The target is the hydrogenase maturation factor HypA from Synechococcus sp.

Target sequence: MHETDMTRALIQTLRDWWQSQPGQPQIARVHLVVGQFTCVEPASLTFAYAAQTQGTFLQGSQLVIRETPLIAYCHPCGQEYKPEIGRRYACPNCGSPMEEIRSGRELKIDYIEIDYIECSTNFTPPAQPEVA

Starting nanobody, numbered sequentially along the chain: QVQLQESGGGSVQPGGSLTLSCAASGYTDDIYRIGWFRQAPGKENEGVAAIRMSDDATTYADSVKGRFTISRDNAKDTVYLRMNSLKPEDTAIYYCASPNRFVSPNERAVYWGQGTQVTVSS

The predicted pose of the binder on its target:
Amino acid sequence: MHETDMTRALIQTLRDWWQSQPGQPQIARVHLVVGQFTCVEPASLTFAYAAQTQGTFLQGSQLVIRETPLIAYCHPCGQEYKPEIGRRYACPNCGSPMEEIRSGRELKIDYIEIDYIECSTNFTPPAQPEVA
Amino acid sequence: QVQLQESGGGSVQPGGSLTLSCAASGYTDDIYRIGWFRQAPGKENEGVAAIRMSDDATTYADSVKGRFTISRDNAKDTVYLRMNSLKPEDTAIYYCASPNRFVSPNERAVYWGQGTQVTVSS
Repeated sequence: MHETDMTRALIQTLRDWWQSQPGQPQIARVHLVVGQFTCVEPASLTFAYAAQTQGTFLQGSQLVIRETPLIAYCHPCGQEYKPEIGRRYACPNCGSPMEEIRSGRELKIDYIEIDYIECSTNFTPPAQPEVA
Repeated sequence: QVQLQESGGGSVQPGGSLTLSCAASGYTDDIYRIGWFRQAPGKENEGVAAIRMSDDATTYADSVKGRFTISRDNAKDTVYLRMNSLKPEDTAIYYCASPNRFVSPNERAVYWGQGTQVTVSS
């Protein structure tokens, strides 16, 4: 998956969420979890994000990436191991092929940091909370 | 999750005073700002006043400057709106609201209270 296309999808997800929020909050930072087995380069994502957010509701926001390691589980040995990405994926103890991945495939928004602007007379919150 | 409860509403004559309270409970460590909003019958909600919890910086709508004062109790998660020189046009349901600074994509960015009625009439 090309980092430019992934960034576009991320921004669309953020736009959908942002449009559903009362007051359409100002986003300061977007925290993303990216696994090593996704073949995604964090620096390329960050560059694409900065370029694609110019002039949008994400103007001035920062993409913050936490990487997760590739960790597999060997059922015959009953233990976790770290495959050598690009070289060897089988269990180093028994040679069983990699079948269960415990970490390293993540590509998700962890959380969003919001910075609220000062109160304005033009700020319109959502409808009153539902009364039971 | 944060819960907000307004109190202190009621009926007063023009020129009178009321103090509203907004008590926050639950997981309050992420409370960044608390703001007061009001909605009169047939009108849109408007922002009234807000206070930033880190430094007590305050903001007011032009329509209430000099008459309303927002403050908070440093020992409790309670914010006050002292309303002086009340006018009939201040009649509304008053809500407090708190933005959630750290939000999962499936969550609301703002917590709202239930509202408290303020009526200013002769």

All structures and changes in binding are computed predictions, and none has been confirmed by measurement.

Problem: How does R108->Y affect the binder's recognition of the target?

Solution: Predicted recognition improves. The starting nanobody has no reliable pose, whereas the mutant docks with Y108, in CDR3, against target P22. Aromatic rings stack well on proline, which may help seat the loop. This mutant becomes the parent sequence.

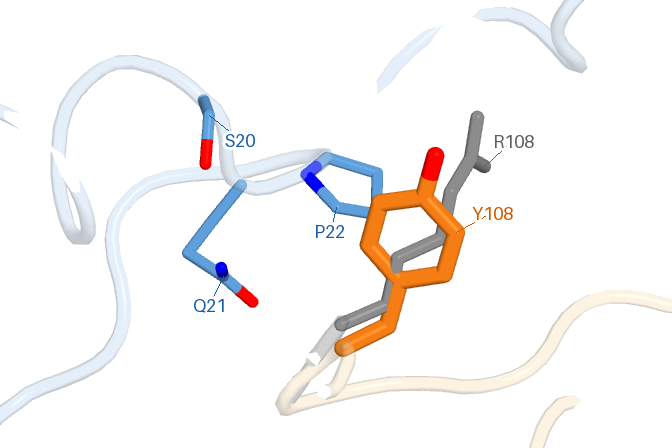
R108->Y beside target S20, Q21 and P22, with the old side chain gray, the new one orange and target residues blue. Only one of the repeated predictions is pictured each time, with dashes for its possible hydrogen bonds; some don't hold up in repeat predictions, and the text doesn't count them.

Problem: What is the likely effect of R52->I + A109->E?

Solution: Likely a large loss in binding, with no dependable pose. In the parent sequence, R52 in CDR2 makes no steady target contact, while A109 in CDR3 nestles against target W17, P25 and I114 and hydrogen-bonds through its backbone to Q21. A charge in that nonpolar niche is a plausible culprit, but the edits are not tested separately.

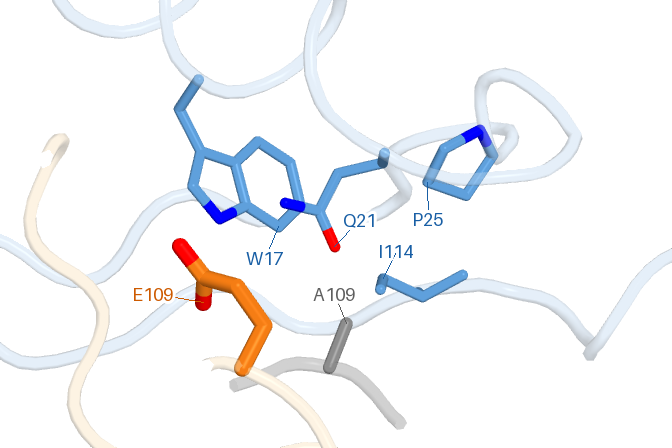
A109->E with target W17, Q21, P25 and I114.

Problem: What does A109->W do to binding?

Solution: It is predicted to impair binding severely, leaving the pose uncertain. Tryptophan is hydrophobic, but the space alanine occupies among target W17, P25 and I114 is probably too small for it.

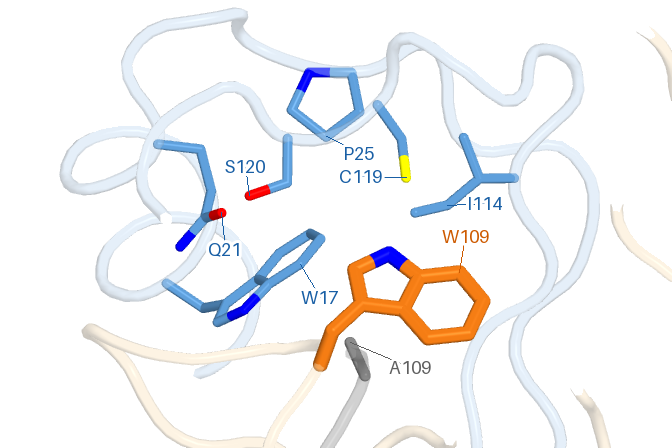
A109->W with target W17, Q21, P25 and I114.

Problem: Does F102->H + Y108->R make the association less stable?

Solution: Yes, the modelled association is far less stable, and no clear pose emerges. Binder F102, in CDR3, lies against Y111 and E113 on a target strand, and histidine is smaller and more polar. The other edit removes the ring resting on target P22. Either could be responsible.

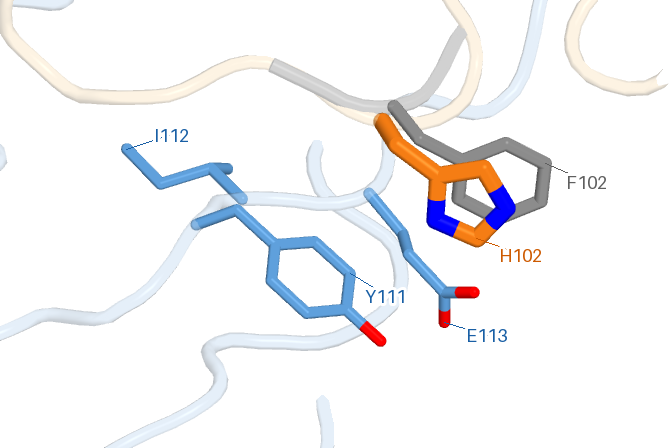
F102->H with target Y111, I112 and E113.

Problem: Can N100->L be regarded as beneficial for engaging the target?

Solution: Yes, it is predicted to be beneficial. In CDR3, N100 only grazes target I114, whereas L100 makes a backbone hydrogen bond to target Y116. Meanwhile, binder A109 loses its packing on W17 and I114. Since the new bond uses the backbone, leucine may act indirectly, by shifting the loop. The edit joins the parent sequence.

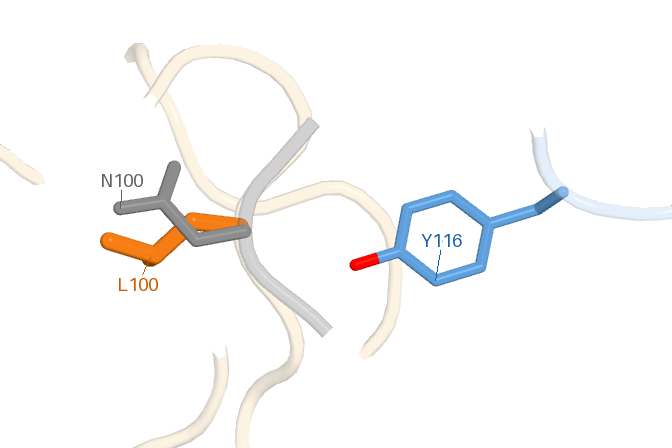
N100->L beside target Y116.

Problem: How well does the binder recognise the target after L100->P?

Solution: Predicted recognition suffers badly, and the binder has no settled pose. Proline lacks an amide hydrogen and restricts the backbone, so it may be incompatible with the loop shape that bonds to target Y116.

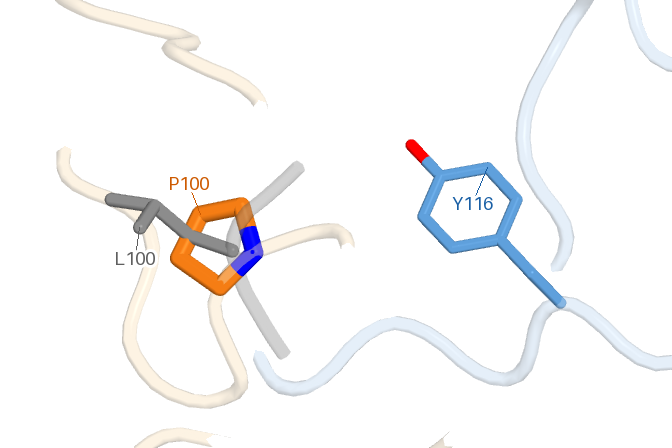
L100->P beside target Y116.

Problem: What is the likely effect of Y108->E?

Solution: Likely a loss in binding. Tyrosine rests on target P22, but glutamate only brushes Q21 and P22, and its short, charged side chain is probably a poor partner for proline. Binder Q39 gains a hydrogen bond to target Q128, and binder A109 gains packing on W17 and Q21, but these do not make up the difference.

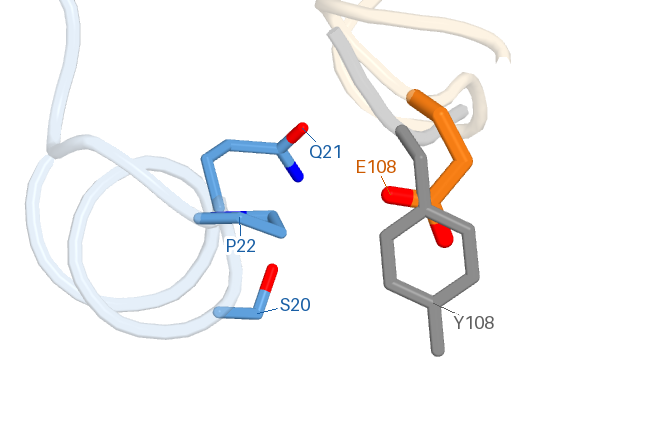
Y108->E with target S20, Q21 and P22.

Problem: What does Y32->W + L100->F do to binding?

Solution: It greatly impairs predicted binding, and no trustworthy pose remains. Both positions meet target Y116, with Y32 in CDR1 packing against it and L100 bonding to it through the backbone. Enlarging both may crowd this spot, though neither edit can be singled out.

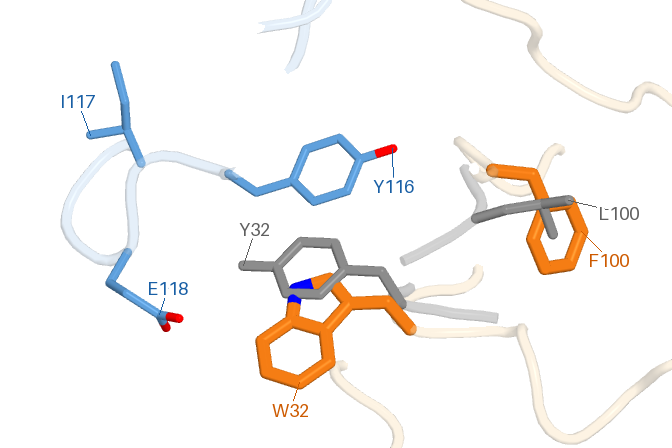
Y32->W + L100->F laid onto the parent sequence's pose, with target Y116, I117 and E118.

Problem: Does P105->Q make the association less stable?

Solution: Yes, it is predicted to be much less stable, with no convincing pose. P105, in CDR3, sits against I109 on a target strand. Glutamine's polar amide probably suits that hydrophobic surface poorly.

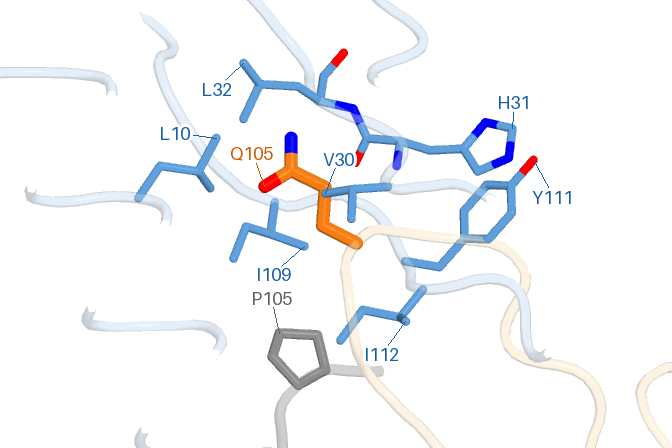
P105->Q laid onto the parent sequence's pose, with target residues including L10, I109, Y111 and I112.

Problem: Can P99->Y + F102->R be regarded as beneficial for engagement?

Solution: Yes, the prediction is favorable. In CDR3, P99 touches target Y116 and F123, while Y99 keeps only Y116. Likewise, R102 keeps phenylalanine's contact with target Y111 but loses E113. Binder A50 now meets F123, and binder V103 leaves I114. Both a ring and an arginine can stack on tyrosine, but the contacts do not clearly explain the gain or show which edit supplies it. Both enter the parent sequence.

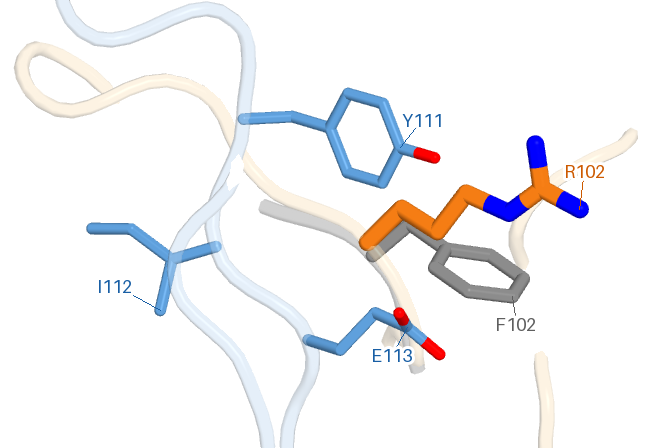
F102->R with target Y111, I112 and E113.

Problem: How does R52->Q affect recognition of the target?

Solution: Predicted recognition looks essentially the same. In the current parent sequence, R52 forms a salt bridge with target E118. Glutamine gives that up and just skims C119, while binder A61 gains contact with target F123. The bridge thus appears dispensable, but the edit offers no advantage and is not kept.

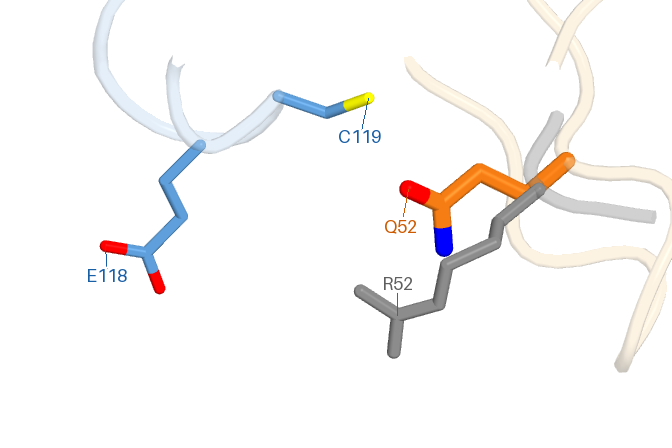
R52->Q with target E118 and C119.

Problem: What is the likely effect of A109->V?

Solution: Likely no real change in binding. Valine keeps alanine's backbone bond to target Q21 and its contact with I114, and also reaches W17 and P25. Binder R102 and V110 pick up target E113 and P22, respectively. The niche seems to have room for a small branched side chain without rewarding it, so alanine stays.

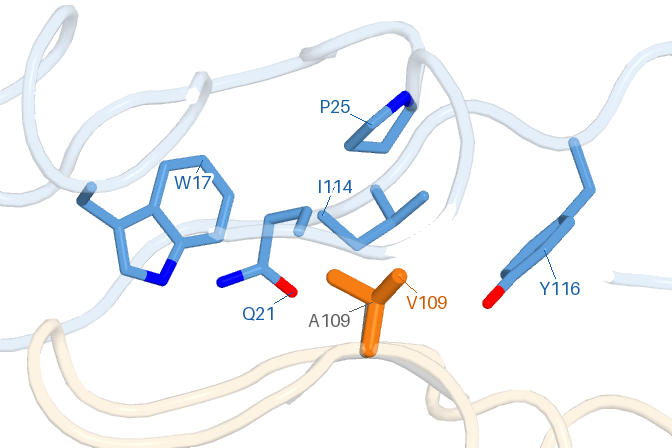
A109->V with target W17, Q21, P25 and I114.

Problem: What does P105->L + Y108->R do to binding?

Solution: It leaves predicted binding about unchanged. L105 extends proline's contact with target I109 to L14, W17 and I112, while R108 trades packing on P22 for glancing contact with Q21 and E130. Binder V103 gains target I112 and I114, and binder A109 gains W17, but binder E107 loses its backbone bond to Q21. Gains and losses may cancel, and the parent sequence stands.

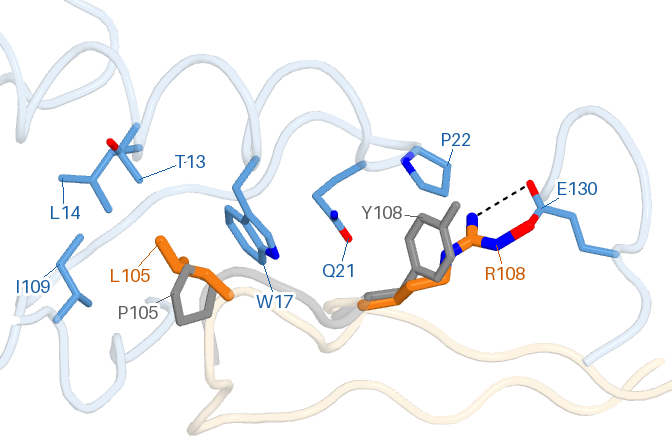
P105->L + Y108->R with target residues including L14, W17, P22 and I109.

Problem: Does E107->T make the association less stable?

Solution: No, modelled stability is about the same. This CDR3 position hydrogen-bonds to target W17 and Q21 through its backbone, which threonine does too, so the side chain probably matters little. The edit is not carried forward.

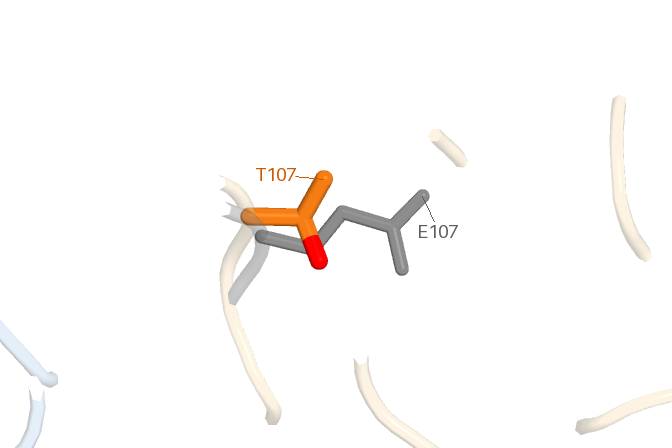
E107->T, with no target residue close enough to be drawn.

Problem: Can L100->Q + Y108->F be regarded as beneficial for engagement?

Solution: No, the pair is predicted to be inconsequential. Q100 preserves the backbone bond to target Y116, F108 keeps P22 and adds Q21, and binder A109 gains target P25. Neither leucine's hydrophobicity nor tyrosine's hydroxyl seems essential. The parent sequence is retained.

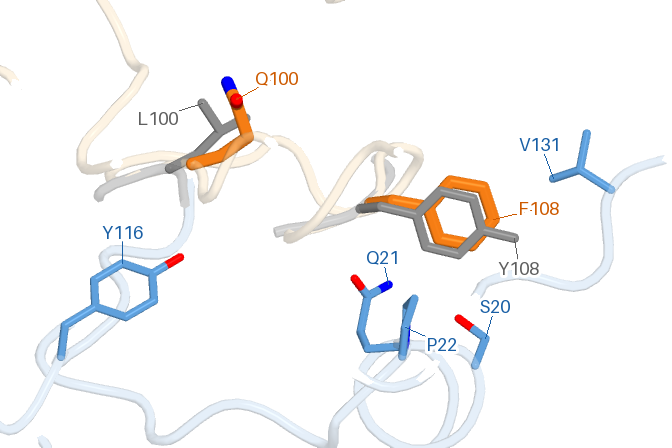
L100->Q + Y108->F with target S20, Q21, P22 and Y116.

Problem: How well does the binder recognise the target after L100->G + P105->L?

Solution: Predicted recognition is much as before. Even glycine maintains the bond to target Y116, which suggests that position 100 works mainly through its backbone. L105 adds target W17 and I112 to proline's contact with I109, and binder A109 gains target P25. The extra packing brings no net gain, and neither edit is kept.

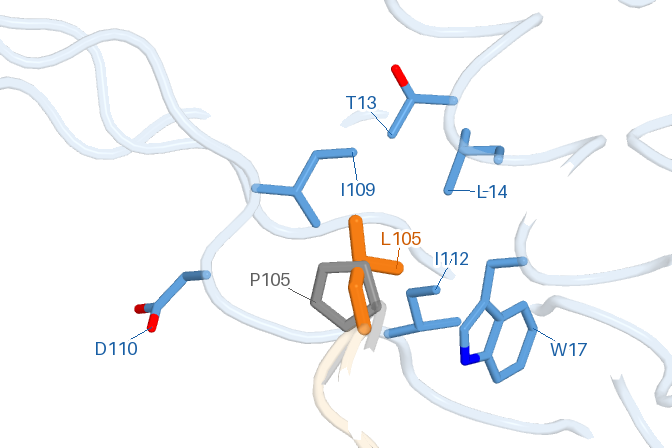
P105->L with target residues including L14, W17, I109 and I112.

The best design carries P99->Y + N100->L + F102->R + R108->Y. It is predicted to bind far better than the start, with moderate confidence in its interface.

Final sequence: QVQLQESGGGSVQPGGSLTLSCAASGYTDDIYRIGWFRQAPGKENEGVAAIRMSDDATTYADSVKGRFTISRDNAKDTVYLRMNSLKPEDTAIYYCASYLRRVSPNEYAVYWGQGTQVTVSS

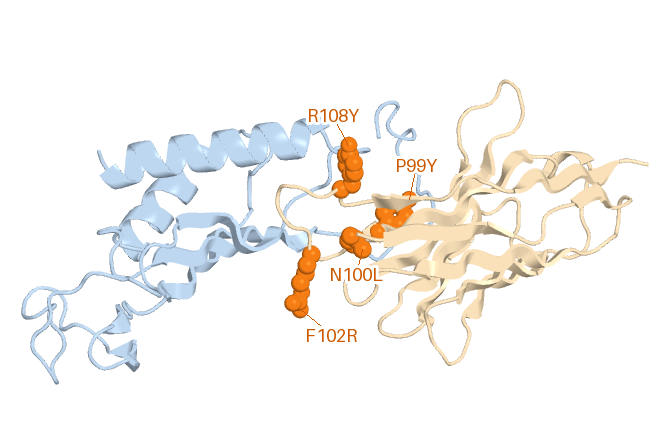
The final complex, with the target pale blue, the binder pale orange and side chains that differ from the start as orange spheres.

The predictions favor a CDR3 that lies along the target's strand, with binder R101 and V103 pairing backbone to backbone with target I114 and I112. Binder positions 100, 107 and 109 add backbone bonds to target Y116, W17 and Q21. Around these, binder Y32 and Y99 rest on target Y116, binder R102 on Y111 and binder V103 on W17. Framework F37, N45 and W112 meet the target's P125 to P129 loop, though no edit tests them.

The modelled interface prefers an aromatic ring at binder position 108 against target P22, a small nonpolar residue at 109, and nonpolar proline or leucine at 105 against target I109. Position 100 accepts leucine, glutamine or glycine in the combinations tried, while the charges at 52 and 107 appear optional. The predictions argue against proline at 100, glutamine at 105, glutamate at 108 and tryptophan at 109. On the less direct evidence of paired edits, they also discourage a charge at 109 and enlarging 32 and 100 together.